# Fitting an antibody to janus-B

This site on the Ixodes sex-regulated protein janus-B poses a mixed chemical problem. Basic side chains lie near aromatic rings and glycine-rich loops, so a binder must accommodate charge, nonpolar surface and exposed backbone together.

Target: MSAASFESIPTVKLDNGRFKYILIKVHDKNDDSRTKLIVRGSAGAAYHSDIFDSESAKIEAIQGLELECLGGGRIIHNPDRKEIKVFGYSQGYGQADHSKTVEILKNFYPNYDSITFSNEGY

Starting antibody Fv: VH: DVQLVESGGGLVQPGGSRKLSCAASGFTFSDYNMHWVRQAPEKGLEWVAYINKIRGNTYYADTVKGRFTISRDNPKNTLFLQMTSLRSEDTAMYYCARLSTYRHTDSYGLDVWGAGTTVTVSS VL: DIQLTQSPASLAVSLGQRVTISCRASESVTDMGDSYLQWYQQKPGQPPKLLIYANTNLHSGVPARFSGSGSGTDFSLNIHPVEEDDIAMYFCQQTDELPQTFGGGTKLEIK

Here is the predicted structure of the unmutated complex.
């Protein structure tokens, strides 16, 4: 697959409100130096595994790419107040490195008033 | 058929060290998150630590953080708890336990437990 | 940390009666419709056994006379009808946040 296909994968896909999220590493099987961290959260997902399975089906259809879940948690996204809170964990996938998630989100939402995390529960 | 067997307990002096083992059989060990839970004599249950099946990430209760290390050897189907700087309050029955893999929930339970191994910290 | 307070600490009932064991959490353990609360049974001299996960789901092989109810901070384990085999300690557990915590336990006896 071309570099353009890898580059076109959105770094952040979040809903509004309160939902489960996962931090995913995308691997290029043919080039170990090509990896990308992506953040995915969906209000429609009942389970963390639903998010990973959906993203795997979409992205691994691109030949040469493989996904690794780096953990999960929960997000509160209030776009009206320009706020995001990242917290919690996934019992199945473990706790994501929320500081990396927040770093990614700050780059994606540079005009937000508060993007924070907690390594405890809600 | 599914079984967890703890070993390595015994009497130890305060400040001492002890490594517990948990041998797993009857299931694919590498597919499961694993936990240690302890129970002091005539007391309730206290979660100690868990290790994730994915990447082997570890999490600890504050009461043991910095003193205990959970680890696993997937080829040998074995879970470990390395304990150092032991204190009298660490005296307990230590259980290893398996986290269930129910796909239709994010609220899982510890569905398989070993019989436990006793650690007694006494001078 | 989320503290779980169980009540009563102990009780004795007659065979065939209904038992309700309370578990109260210091913070909600229900989030987005999921309750992160489990129940365990521990018979004398044995390790704990999982009864109920996610508040309301019976673990495989657990009789239907066990059930869980509640939400938020207030949860109950119900046993009806109580049988001789139910003499045990019962523990609730929350897994909503780290560290995971257990309730103090409830001892059930048959009078």
């Amino acid at each position: 697959m071309s570099a353009a296909s890898f580059e076109s994968i959105p770094t952040v896909k979040l809903d509004n409100g309160r939902f489960k999220y996962i931090l995913i590493k995308v691997h290029d099987k043919n080039d170990d130096s090509r990896t990308k961290l992506i953040v995915r959260g969906s209000a429609g997902a009942a389970y963390h595994s639903d998010i990973f399975d959906s993203e795997s089906a979409k992205i691994e259809a691109i030949q040469g790419l493989e996904l690794e879940c780096l953990g999960g948690g929960r997000i509160i996204h209030n776009p009206d107040r320009k706020e995001i809170k990242v917290f919690g964990y996934s019992q199945g996938y473990g706790q994501a490195d929320h500081s990396k998630t927040v770093e990614i989100l700050k780059n994606f939402y540079p005009n937000y008033d508060s993007i924070t995390f907690s390594n405890e529960g809600y | 058929d599914v079984q967890l067997v703890e070993s390595g307990g015994g009497l130890v002096q305060p400040g001492g060290s002890r490594k517990l083992s948990c041998a797993a059989s009857g299931f694919t060990f590498s597919d499961y998150n694993m936990h240690w839970v302890r129970q002091a004599p005539e007391k309730g249950l206290e979660w100690v630590a868990y290790i994730n099946k994915i990447r082997g990430n570890t999490y600890y209760a504050d009461t043991v953080k910095g003193r205990f290390t959970i680890s696993r050897d997937n080829p040998k189907n074995t879970l470990f708890l390395q304990m150092t700087s032991l204190r009298s309050e660490d005296t307990a029955m230590y259980y290893c336990a398996r986290l269930s893999t129910y796909r239709h929930t994010d609220s899982y339970g510890l569905d398989v437990w070993g019989a436990g191994t006793t650690v007694t910290v006494s001078s | 940390d989320i503290q779980l307070t169980q009540s009563p600490a102990s009780l004795a009932v007659s065979l065939g009666q209904r038992v309700t064991i309370s578990c109260r959490a210091s913070e909600s353990v229900t989030d987005m419709g999921d309750s992160y609360l489990q129940w365990y049974q521990q018979k004398p001299g044995q390790p704990p056994k999982l009864l109920i996960y996610a508040n309301t789901n019976l673990h495989s092989g657990v009789p239907a006379r066990f059930s869980g109810s509640g939400s938020g901070t207030d949860f109950s384990l119900n046993i009806h009808p109580v049988e001789e085999d139910d003499i045990a300690m019962y523990f609730c557990q929350q897994t909503d946040e780290l560290p995971q915590t257990f309730g103090g336990g409830t001892k059930l006896e048959i009078k």

Binder residues are marked HC (heavy chain) or LC (light chain), and unmarked residues are the target's. Numbering is sequential along each chain. Every structure and every outcome here is computed rather than measured. Each candidate is built on and compared with the template, the best design so far.

## 1. HC N33D and HC Y59V

Predicted affinity is far lower. In the template, HC Asn33 hydrogen-bonds to the backbone of Gln91 and Gly92, while HC Tyr59 packs against Gln95 and bonds to its backbone. Aspartate lacks asparagine's donor group and valine has little reach, but the candidate's pose is too uncertain to establish a cause.

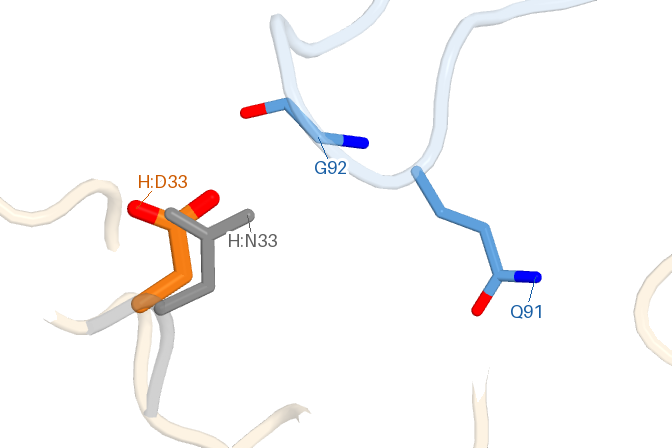
HC N33D near Gln91 and Gly92, laid onto the template's pose, with the old side chain gray, the new orange and target residues blue. Here and below, any dashes link polar atoms that lie close in one sampled model; the discussion ignores those that don't recur across predictions.

## 2. HC Y50D and HC Y59F

This pair underperforms badly in silico. HC Tyr50 only grazes the Tyr89–Gln95 loop, and aspartate makes no lasting contact. HC Phe59 still rests on Gln95 but, lacking a hydroxyl, loses the hydrogen bond. Bonds from HC Asp106 to Gln91 and LC Gln100 to Tyr89 also vanish, suggesting a wider disturbance despite new contacts from HC Tyr108.

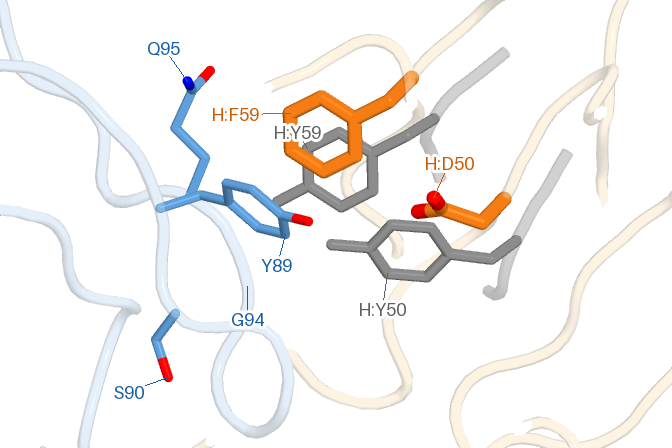
HC Y50D and HC Y59F with Tyr89, Ser90, Gly94 and Gln95.

## 3. HC Y59F and LC D31W

These replacements are predicted to weaken binding. In CDR-L1, LC Trp31 trades salt bridges with Arg18 and Arg74 for packing on those residues, Phe19 and Phe87. Neighboring LC Met32 loses much of its own packing. The basic patch may prefer a small acid, though HC Phe59 again gives up its hydrogen bond.

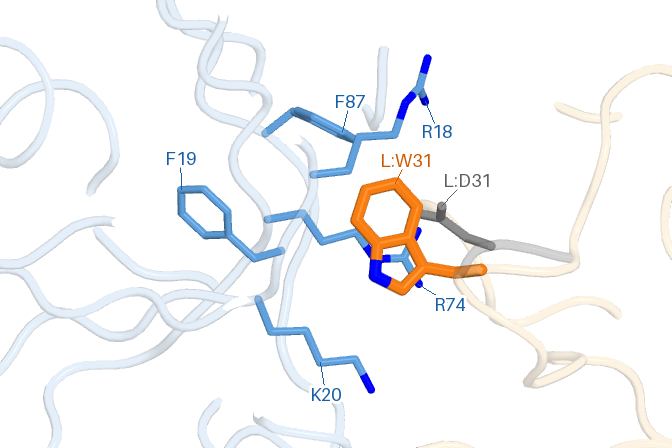
LC D31W with Arg18, Phe19, Lys20, Arg74 and Phe87.

## 4. HC N52A and HC T105Y

Predicted affinity decreases. Alanine in CDR-H2 cannot make HC Asn52's hydrogen bond to the Tyr93 backbone. In CDR-H3, HC Thr105 merely brushes Tyr47, whereas tyrosine packs against Tyr93. The added packing may not repay the lost bond.

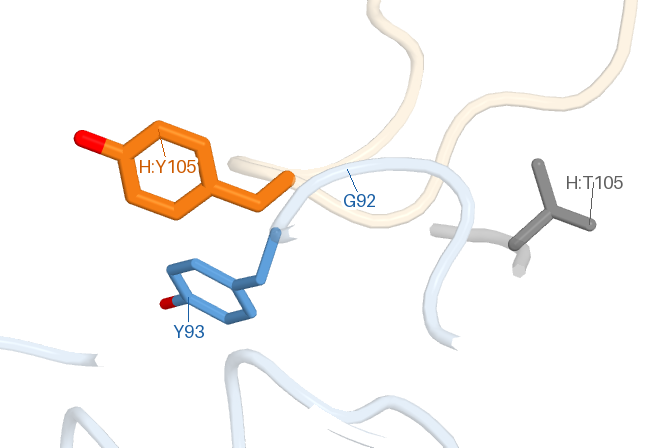
HC T105Y near Gly92 and Tyr93, with the old binder laid onto the new pose.

## 5. HC Y59M

The candidate outperforms the template in silico and replaces it. Methionine gives up the bond to the Gln95 backbone but packs on both Tyr89 and Gln95. HC Tyr50 now lies against Gln91 and Gly94 and bonds to the Gln91 backbone, while HC Ile54 leaves Tyr93. The flexible side chain plausibly lets the neighboring ring settle in.

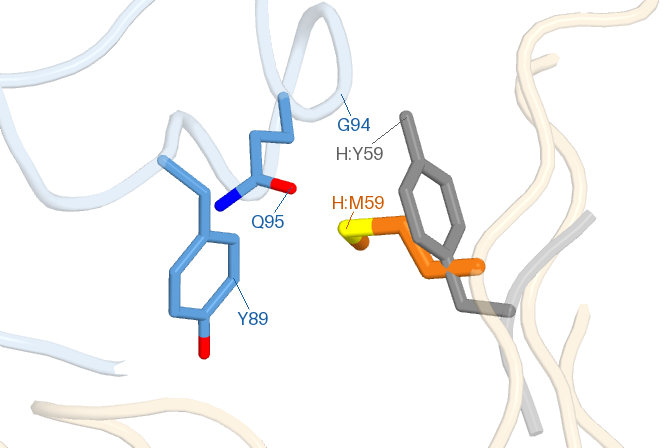
HC Y59M with Tyr89, Gly94 and Gln95.

## 6. HC R55N and LC E97L

Predicted affinity is higher, and both replacements carry forward. HC Arg55, salt-bridged to Glu68 in the current template, gives way to an amide that bonds to the backbone of Cys69 and Tyr93. In CDR-L3, leucine keeps glutamate's contact with Gly121 and adds Phe87, a suitable nonpolar partner. HC Asn52 also gains contacts with Gly92 and Tyr93. Either replacement could supply the benefit.

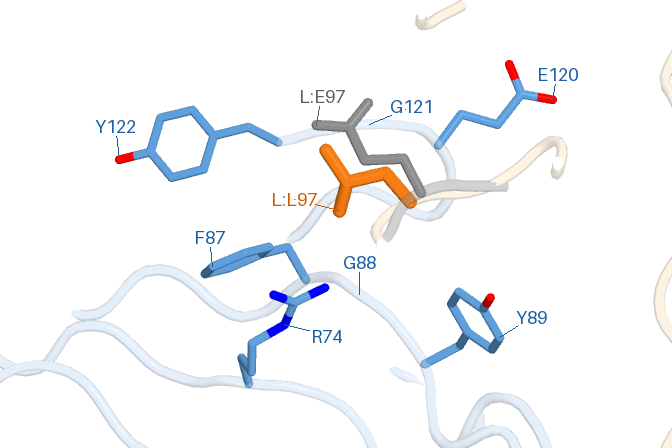
LC E97L amid Arg74, Phe87, Tyr89, Gly121 and nearby residues.

## 7. LC D96I and LC L98I

This candidate is expected to be a much weaker binder. LC Ile96 loses aspartate's salt bridge and main-chain hydrogen bond to Arg74. LC Ile98 still packs on Tyr89 but drops leucine's backbone bond to Gly121. Lost charge pairing could be responsible, as could beta-branched side chains distorting CDR-L3.

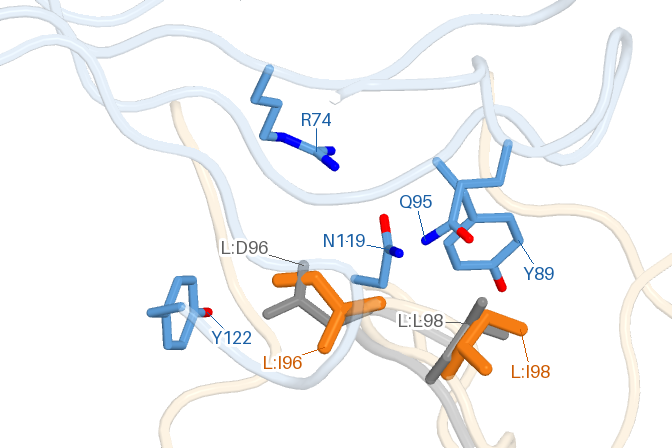
LC D96I and LC L98I near Arg74, Tyr89 and Tyr122.

## 8. HC I54D and HC Y108T

Predicted affinity increases, making this the new template. Neither side chain at HC 54 holds a lasting target contact. At HC 108, tyrosine's packing on Gln91 gives way to a hydrogen bond from threonine's backbone, and LC Gln100 gains a bond to Gln91 too. Less bulk may let polar groups approach, although the two replacements' contributions are not separated.

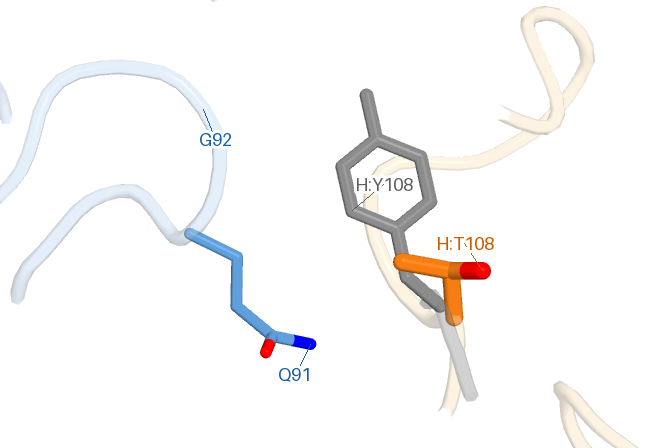
HC Y108T with Gln91 and Gly92.

## 9. LC Q100L

Predicted affinity is essentially unchanged, so the template stays. LC Gln100 hydrogen-bonds to Tyr89 and Gln91, whereas leucine simply packs on Tyr89. Nonpolar contact with the ring may offset the lost bonds.

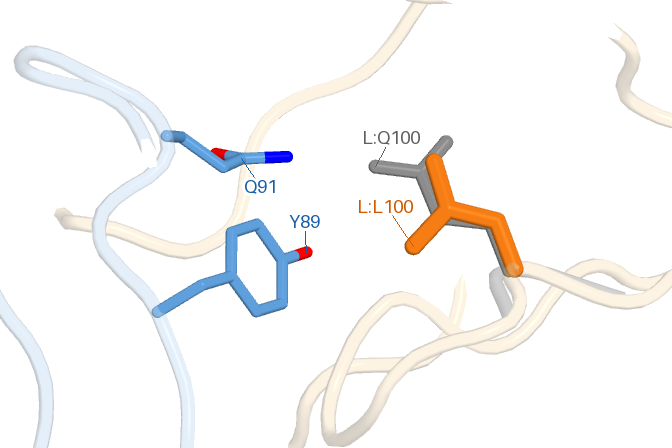
LC Q100L with Tyr89 and Gln91.

## 10. HC Y50I and HC R103Y

The pair underperforms in silico. HC Tyr50 now packs on Gln91 and Gly94 and bonds to the backbone of both. Isoleucine, shorter and without a hydroxyl, keeps none of this. HC 103 has no stable target contact before or after, so the lost tyrosine is the likelier cause.

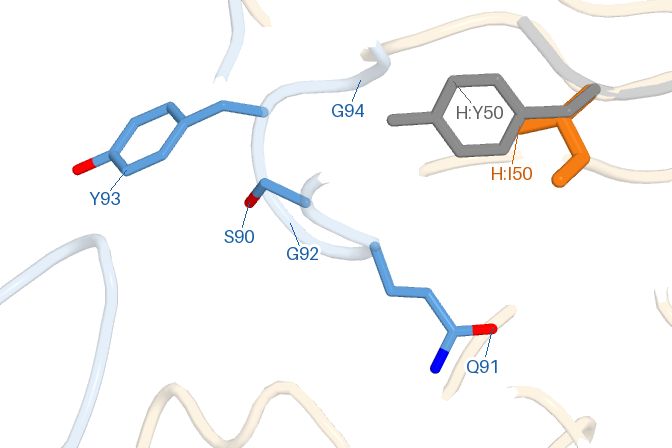
HC Y50I beside the loop from Ser90 to Gly94.

## 11. HC Y50I and LC L97Y

Binding is predicted to weaken sharply. HC Ile50 again fails to engage the loop, and HC Asn57 loses its hold on Gly94 and Gln95. LC Tyr97 extends leucine's packing on Phe87 and Gly121 to Arg74 and Tyr122, yet this broader contact does not rescue the candidate.

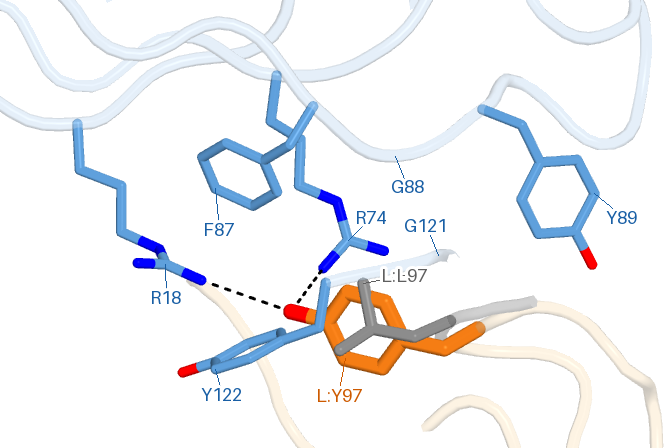
LC L97Y amid Arg74, Phe87, Gly121, Tyr122 and nearby residues.

## 12. HC Y50L and HC R103S

Predicted affinity is much lower. Leucine also forfeits HC Tyr50's contacts, and LC Gln100 loses its bond to Gln91. HC Ser103, like the arginine, makes no persistent target contact. Hydrophobicity alone seems insufficient at HC 50, though the contacts do not clearly explain why the losses differ in size.

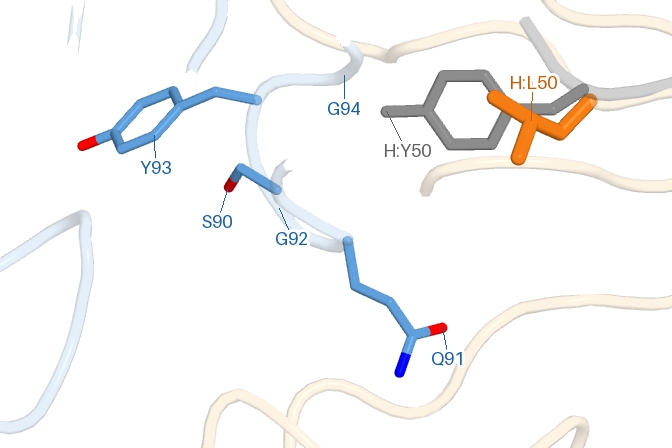
HC Y50L beside the loop from Ser90 to Gly94.

## 13. HC N57D

This replacement yields a weaker predicted binder. HC Asn57 bonds to the backbone of Leu70 and Gln95 and packs on Gly94, but aspartate retains only the Gln95 bond. Since their shapes are similar, the cost probably comes from losing the amide donor or placing charge near backbone carbonyls.

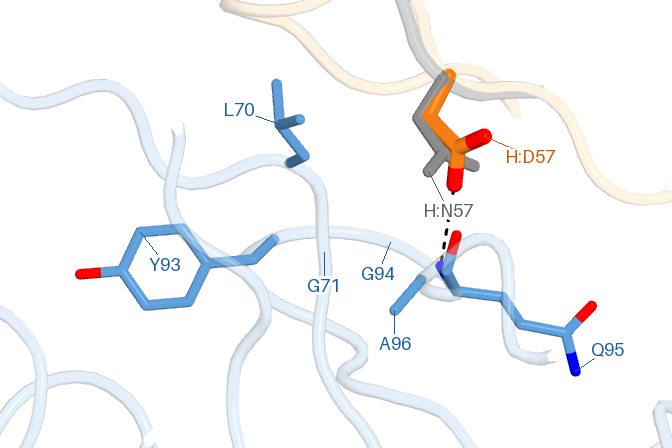
HC N57D near Leu70, Gly94 and Gln95.

## 14. HC M59Y and HC H104Y

The candidate underperforms by a wide margin in silico. Restoring HC Tyr59 recovers the Gln95 backbone bond but loses Tyr89 packing, and HC Tyr50 loses its hydrogen bonds. HC Tyr104 packs on Tyr47 without the main-chain bond that HC His104 makes. The result fits the earlier preference for methionine, though both replacements may contribute.

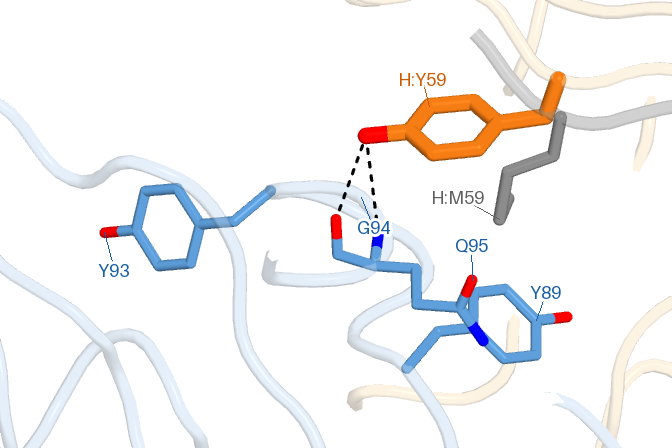
HC M59Y with Tyr89, Tyr93, Gly94 and Gln95.

## What the target wants

The best design is candidate 8, carrying HC I54D, R55N, Y59M and Y108T with LC E97L. Its modelled interface is confident, and its predicted affinity is far higher than the starting antibody's.

Final sequence: VH: DVQLVESGGGLVQPGGSRKLSCAASGFTFSDYNMHWVRQAPEKGLEWVAYINKDNGNTMYADTVKGRFTISRDNPKNTLFLQMTSLRSEDTAMYYCARLSTYRHTDSTGLDVWGAGTTVTVSS VL: DIQLTQSPASLAVSLGQRVTISCRASESVTDMGDSYLQWYQQKPGQPPKLLIYANTNLHSGVPARFSGSGSGTDFSLNIHPVEEDDIAMYFCQQTDLLPQTFGGGTKLEIK

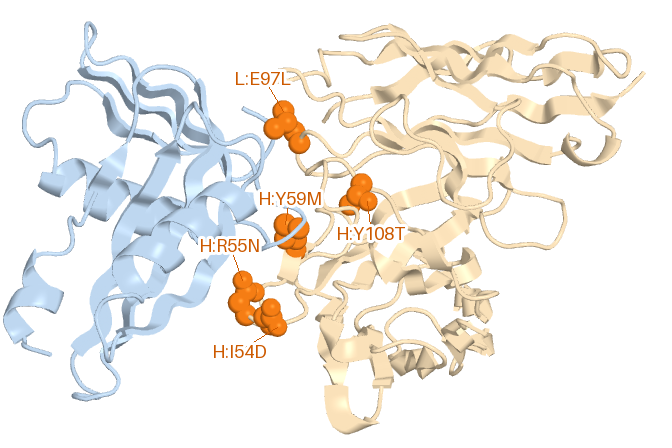
The final complex, with the target pale blue, the binder pale orange and side chains that differ from the start as orange spheres.

Along the target's exposed backbone, the predictions favor neutral hydrogen-bonding side chains: asparagine at HC 33, 52, 55 and 57, and tyrosine at HC 50. They favor flexible methionine beside that tyrosine at HC 59. Only the preferences at HC 57 and 59 rest on single replacements.

In the favored model, aspartates at LC 31, 34 and 96 and HC 106 pair with the basic patch of Arg18, Lys20 and Arg74. Leucines at LC 97 and 98 cover Phe87 and Tyr89, and compact HC Thr108 sits by Gln91. LC 100 accepts either glutamine or leucine.

The predictions argue against trading salt bridges for hydrophobic bulk, putting an acid at HC 57, shortening HC Tyr50, or adding aromatic contact at the expense of backbone hydrogen bonds.